Student: The target is a thioredoxin domain-containing protein from a Flavobacteriales bacterium: MNDRKTHPKLNYINIFLVTLHMGLPIITKIENRKQFQQYLETNPGVFVVKFGAPWCAPCKVIEDKVHDYFDAMPDNVQCANINIDECLDVYGFLKTKKMIKGIPALLAYFQGNEHYIPDEFIDGTKDEDLKHFFTAVLEEAQG

The starting nanobody is: QVQLQESGGGLVQPGGSLRLSCAASGTNLGIRVSGWYRQAPGKERELVASINRKVMTGYAESVEGRFTISRDNVKNTLYLQMNSLKPEDTAMYYCRDGLTTSWGQGTQVTVSS

Predicted starting complex, target first:
Amino acid sequence: MNDRKTHPKLNYINIFLVTLHMGLPIITKIENRKQFQQYLETNPGVFVVKFGAPWCAPCKVIEDKVHDYFDAMPDNVQCANINIDECLDVYGFLKTKKMIKGIPALLAYFQGNEHYIPDEFIDGTKDEDLKHFFTAVLEEAQG
Amino acid sequence: QVQLQESGGGLVQPGGSLRLSCAASGTNLGIRVSGWYRQAPGKERELVASINRKVMTGYAESVEGRFTISRDNVKNTLYLQMNSLKPEDTAMYYCRDGLTTSWGQGTQVTVSS
Repeated sequence: MNDRKTHPKLNYINIFLVTLHMGLPIITKIENRKQFQQYLETNPGVFVVKFGAPWCAPCKVIEDKVHDYFDAMPDNVQCANINIDECLDVYGFLKTKKMIKGIPALLAYFQGNEHYIPDEFIDGTKDEDLKHFFTAVLEEAQG
Repeated sequence: QVQLQESGGGLVQPGGSLRLSCAASGTNLGIRVSGWYRQAPGKERELVASINRKVMTGYAESVEGRFTISRDNVKNTLYLQMNSLKPEDTAMYYCRDGLTTSWGQGTQVTVSS
């Protein structure tokens, strides 16, 4: 596969590896906290969740970049791209526990972590933060 | 090899306090989510408290408000401050991080009237 839409830095680092496997389908809906807990319990290596919304201007700033990162993840990284308007139970819980302040937000849970405290997180739009976040995810996944 | 050594358990009256310690070697507790678990006789092991790299903390509902997890990065040691102890807190307490694949001997906490 020769996809030139991906983020330039990710393309250089990961284009060779991405062409060898398909990765897991991106989850777009998490019904409730029970289902969220199930994803933590069946985590294949790293579970990554992005919270956003179609009405969120800062979310649009990172939308394509995060999509490219998600597409480049190996098959032991389960990614989820969640619209908070359709995920009030999980988003509300995490916000009440102060795991997230608002959107866009990215959380990562490493295998063995079955609690709501993420191993890695960002709540913003800086490219540096995105790079650090996904580098940590890849390092854990490759392990 | 990762090694985690729990200590600080003991016998205490209801309403009392204990502070558990978990000294780690072969791993850096400041990098991953780590936490305290407990297992009472005849019960499954349960998560009690966890802490991540940025010192965000989370608790089981049964202990929230009474227990406080913390970490000393210089000593590479995880702590559990347990206040307002109840008989149902009686259990063997264990610490873990993401790299630990086995359980240690733990430290016994007994809360008895």

The structures and binding effects we discuss are all predictions, not measurements.

Is phenylalanine in place of the binder's Arg53 bad news for binding?

Tutor: Yes, it's predicted to be bad news. Numbering sequentially along each chain, Arg53 lies in the CDR2 loop, where it forms a salt bridge with the target's Glu120. Phenylalanine rests against Glu120 and Asp119 but offers these acids no positive charge, which probably explains the loss.

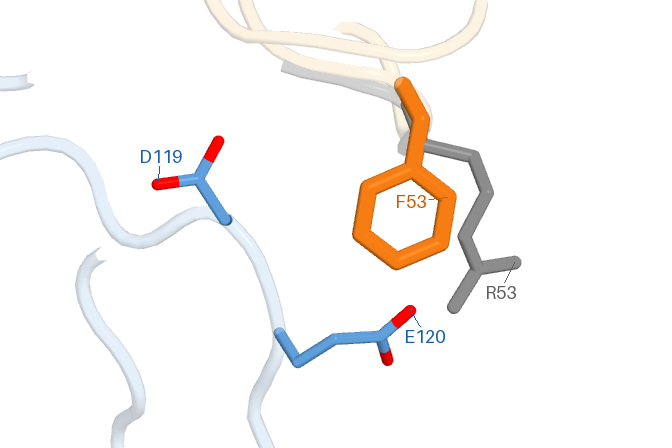
Phenylalanine (orange) in place of Arg53 (gray), with the target's Asp119 and Glu120 (blue). In every panel, a dashed line is a polar contact in that particular model; the text follows the consensus of the predictions, so the two can differ.

Student: Does the variant with threonine in place of Ser50 gain or lose affinity?

Tutor: It loses a great deal of predicted affinity. Ser50, also in CDR2, lies against the target's His115 and hydrogen-bonds to it. Threonine keeps a hydroxyl, yet no reliable binding pose emerges, so its extra methyl group may not fit.

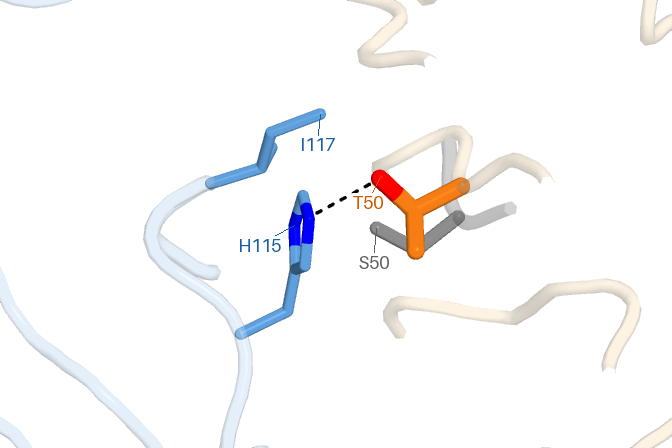
Threonine in place of Ser50, with the target's His115 and Ile117.

Student: True or false: valine in place of Lys54 would favor binding.

Tutor: False; predicted binding is about the same. Both side chains lean from CDR2 onto the target's Phe121, suggesting that lysine's charge contributes little. We keep the starting design.

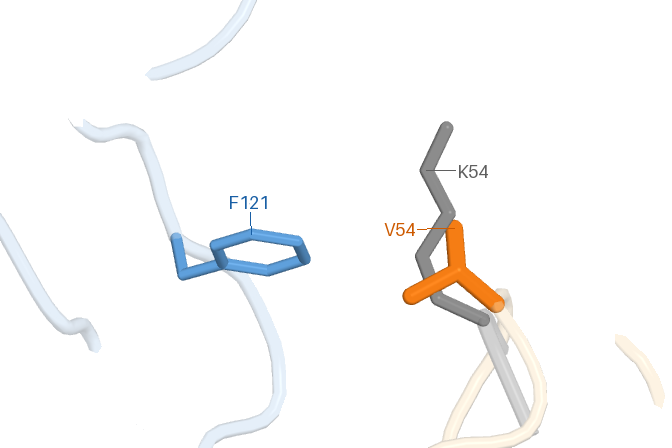
Valine in place of Lys54, with the target's Phe121.

Student: Estimate whether glutamine in place of Lys54 improves, impairs or maintains binding.

Tutor: It likely improves it. Glutamine keeps the contact with the target's Phe121 and adds a hydrogen bond to that residue's backbone, a plausible source of the gain. The binder's Met56 also picks up the target's Pro118. This becomes the best design so far.

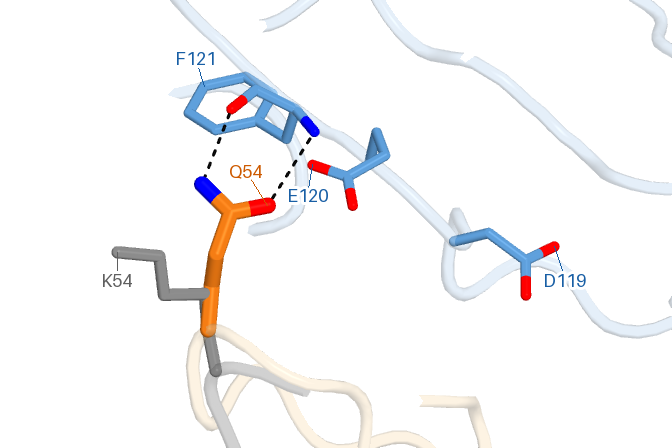
Glutamine in place of Lys54, with the target's Asp119, Glu120 and Phe121.

Student: Is isoleucine in place of Ser50 bad news?

Tutor: Yes, very bad news in the prediction. Isoleucine touches the target's His115 and Ile117 but cannot keep serine's hydrogen bond to His115. The binder's Tyr59 also loses its backbone hydrogen bond to the target's Tyr116. Like threonine, isoleucine branches near the backbone and may crowd this target loop.

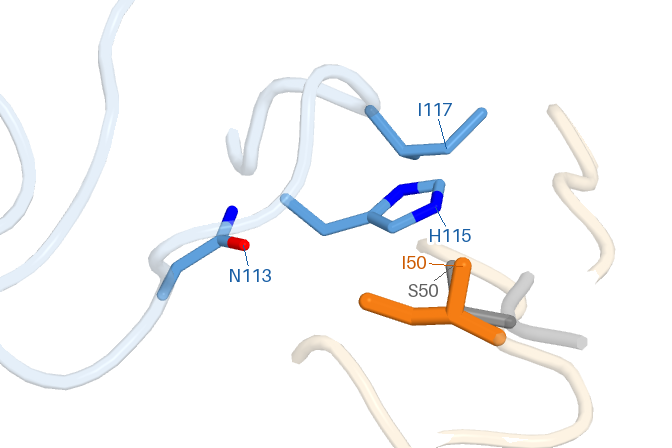
Isoleucine in place of Ser50, with the target's Asn113, His115 and Ile117.

Student: Tell me whether tyrosine in place of Arg53 gains or loses affinity.

Tutor: It loses predicted affinity. Tyrosine contacts and hydrogen-bonds to the target's Glu120, and the binder's Arg32 gains a hydrogen bond to the backbone of the target's Gln111. But the salt bridge is gone, as with phenylalanine, so charge seems to matter here.

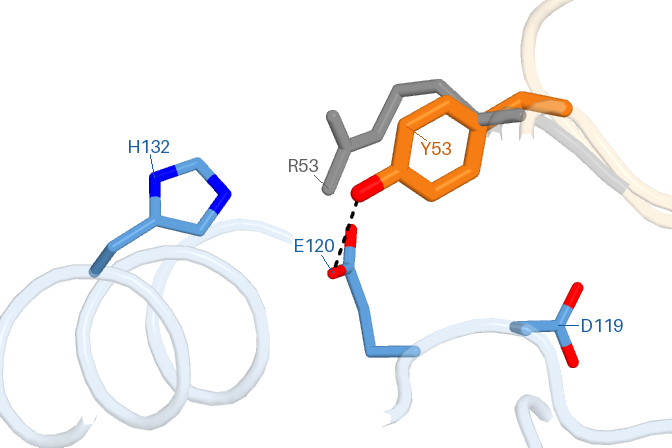
Tyrosine in place of Arg53, with the target's Asp119, Glu120 and His132.

Student: True or false: tryptophan in place of Asn52 would favor binding.

Tutor: False; it is expected to disfavor binding strongly. Asn52, in CDR2, sits against the target's Ile117 and hydrogen-bonds to the backbone of Pro118. With tryptophan, the complex has no dependable pose. The large ring probably cannot reproduce that close polar fit.

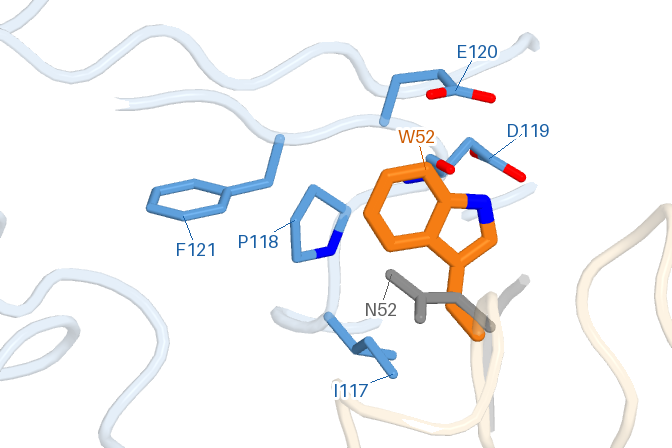
Tryptophan in place of Asn52, laid onto the earlier design's pose, with the target's Ile117 through Phe121.

Student: Would proline in place of Ile51 improve, impair or maintain binding?

Tutor: It likely impairs it severely, leaving the pose uncertain. Ile51 only grazes the target's Ile117, so lost contact hardly explains this. Proline restricts the backbone and lacks an amide hydrogen, so it may distort CDR2 between Ser50 and Asn52.

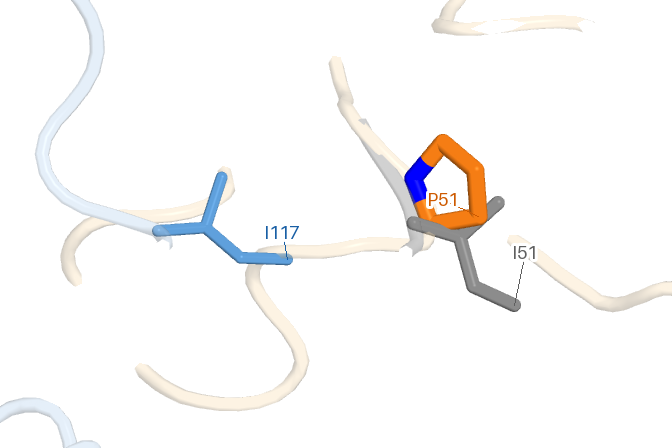
Proline in place of Ile51, laid onto the earlier design's pose, with the target's Ile117.

Student: Is aspartate in place of Asn52 bad news for the binder?

Tutor: Yes, predicted binding is far weaker, with no convincing pose. Aspartate matches asparagine's size but cannot donate a hydrogen bond to the backbone carbonyl of the target's Pro118, and it brings negative charge near Asp119. Together with tryptophan, this suggests that both shape and hydrogen bonding matter.

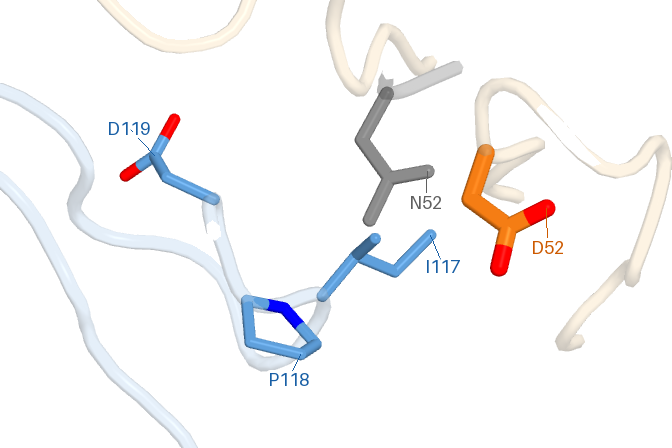
Aspartate in place of Asn52, with the target's Ile117, Pro118 and Asp119.

Student: Does the variant with arginine in place of Leu99 gain or lose affinity?

Tutor: It gains predicted affinity. Leu99, in CDR3, has no lasting contact with the target, whereas arginine reaches Glu140 on a target helix and forms a salt bridge. That pairing probably helps, and the binder's Ser50 also regains its packing against the target's His115. Arg99 joins Gln54 in the best design so far.

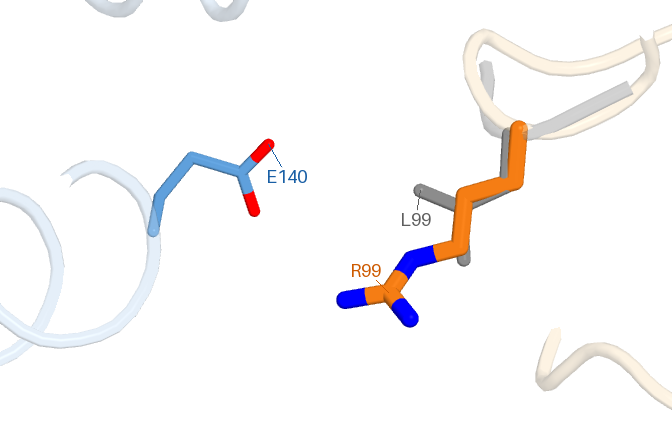
Arginine in place of Leu99, with the old binder laid onto the new pose and the target's Glu140.

Student: True or false: leucine in place of Arg32 would favor binding.

Tutor: False; the prediction is weaker binding. From CDR1, Arg32 lies against the target's Phe110, hydrogen-bonds to the Gln111 backbone and forms a salt bridge with Glu140. Leucine keeps only the Phe110 contact, and the binder's Ser50 loses its packing on the target's His115. Hydrophobic contact alone seems a poor substitute for arginine's charged tip.

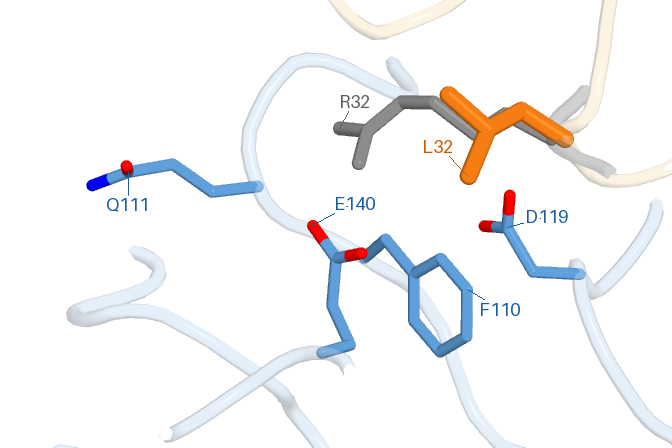
Leucine in place of Arg32, with the target's Phe110, Gln111, Asp119 and Glu140.

Student: Estimate the effect on binding of threonine in place of Gly98.

Tutor: It likely improves binding. Gly98, in CDR3, merely brushes the target's Gln111 and Gly112. Threonine settles against Gly112 and Asn113, apparently filling space beside this loop. The binder's Ser50 shifts its packing from the target's His115 to Ile117, which Asn52 lets go. We carry Thr98 forward.

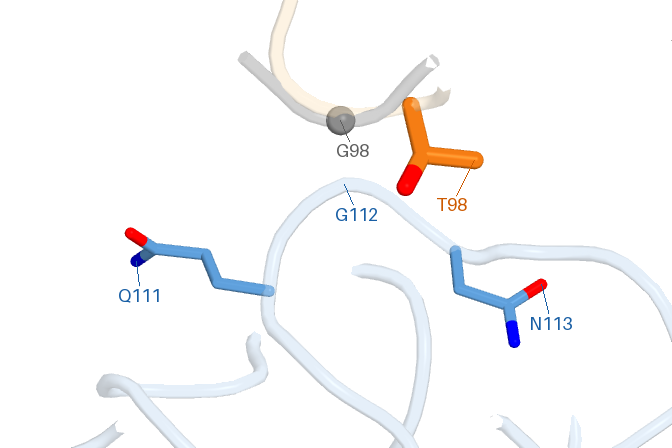
Threonine in place of Gly98, with the target's Gln111, Gly112 and Asn113.

Student: On this updated design, is isoleucine in place of Ser50 bad news?

Tutor: Yes, predicted binding falls, though less steeply than before. Isoleucine again trades serine's hydrogen bond for packing on the target's His115 and Ile117. The binder's Tyr37 now hydrogen-bonds to His115, while its Asn52 and Met56 touch Ile117. However, its Val33 and Tyr59 lose backbone hydrogen bonds to the target's Asp119 and Tyr116, and its Glu64 loses a salt bridge with the target's Lys97. The added bulk seems to unsettle the wider interface.

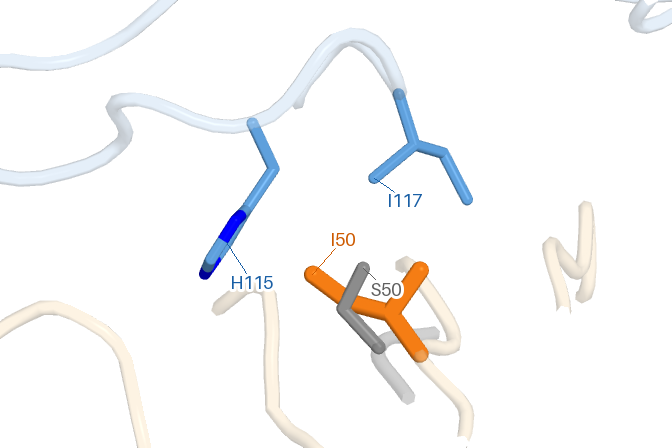
Isoleucine in place of Ser50, with the target's His115 and Ile117.

Student: Tell me whether serine in place of Thr98 gains or loses affinity.

Tutor: It loses predicted affinity. Serine still touches the target's Gly112 and Asn113, while packing on the target's Ile117 passes from the binder's Ser50 back to Asn52. The contacts don't clearly explain the drop, though threonine's methyl may fill the space better than serine or glycine can.

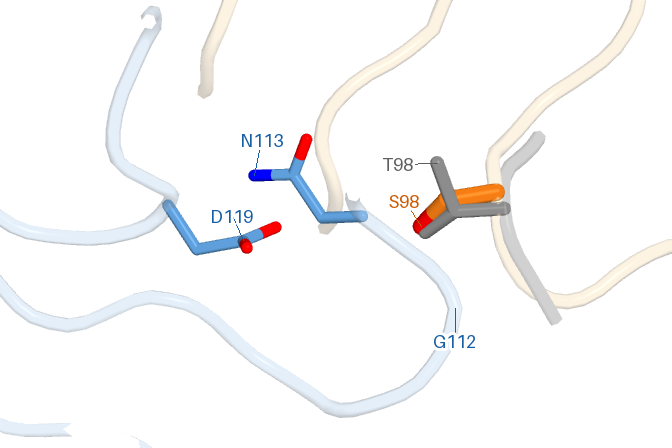
Serine in place of Thr98, with the target's Gly112, Asn113 and Asp119.

Student: True or false: relative to the best design so far, lysine in place of Gln54 would favor binding.

Tutor: False; it is expected to disfavor binding. Lysine still rests on the target's Phe121, but the backbone hydrogen bond disappears. The binder's Ser50 and Asn52 regain packing on the target's His115 and Ile117, evidently without compensating. This reversal supports the idea that glutamine's hydrogen bond matters.

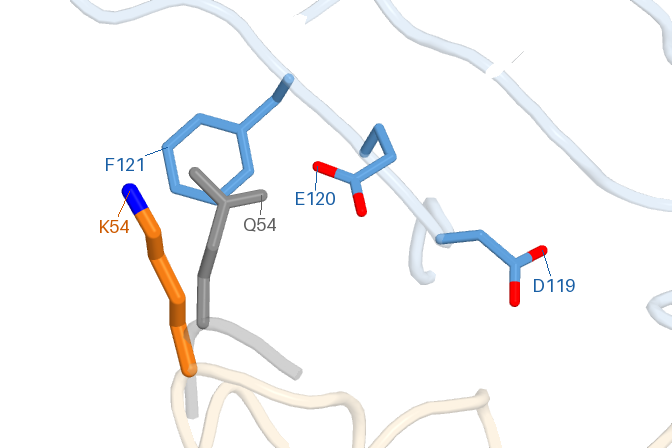
Lysine in place of Gln54, with the target's Asp119, Glu120 and Phe121.

Student: Estimate whether serine in place of Arg99 improves, impairs or maintains binding.

Tutor: It likely impairs it. Arg99 now only skims the target's Glu140, and serine makes no persistent contact, although the binder's Arg32 recovers its hydrogen bond to the target's Gln111 backbone. Direct contacts explain little, but longer-range attraction to Glu140 could be why arginine outperforms both serine and leucine.

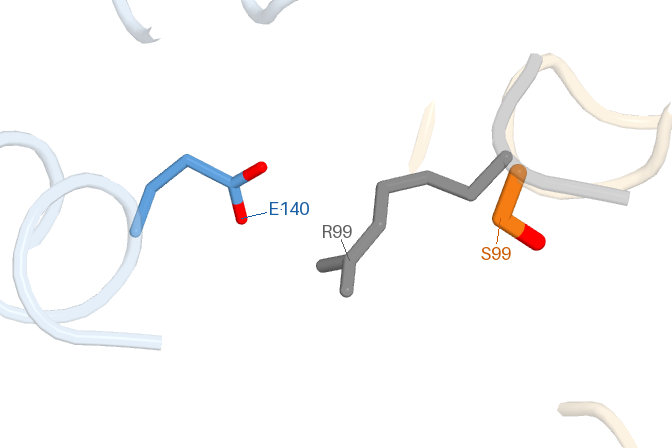
Serine in place of Arg99, with the target's Glu140.

Student: Which design is best overall?

Tutor: The one carrying the mutations to Gln54, Thr98 and Arg99. It is predicted to bind far better than the starting design, with a confidently modelled interface.

Its sequence is: QVQLQESGGGLVQPGGSLRLSCAASGTNLGIRVSGWYRQAPGKERELVASINRQVMTGYAESVEGRFTISRDNVKNTLYLQMNSLKPEDTAMYYCRDTRTTSWGQGTQVTVSS

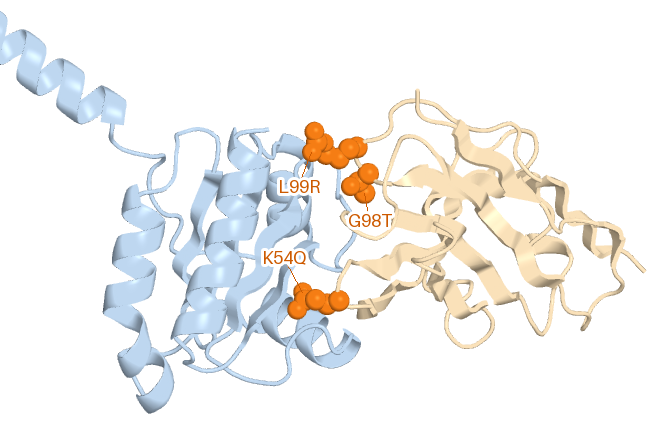
The final complex, with the target pale blue, the binder pale orange and the side chains that differ from the start as orange spheres.

Student: So what does this target want from a binder?

Tutor: The predictions favor a CDR2 fitted closely to the target's stretch from His115 to Phe121. That means small, polar Ser50 at His115, Asn52 bonding to the Pro118 backbone, positive Arg53 at Glu120, and Gln54 both packing on Phe121 and bonding to its backbone. Beyond CDR2, they favor arginines at binder positions 32 and 99 near the target's Glu140, and threonine at 98 against its Gly112 and Asn113.

The binder's Val33, Leu47, Met56, Tyr59 and Glu64 also contact the target, but no variant tests them. The predictions argue against branched side chains at binder position 50, proline at 51, a bulky ring or negative charge at 52, and trading any of those three arginines for an uncharged residue.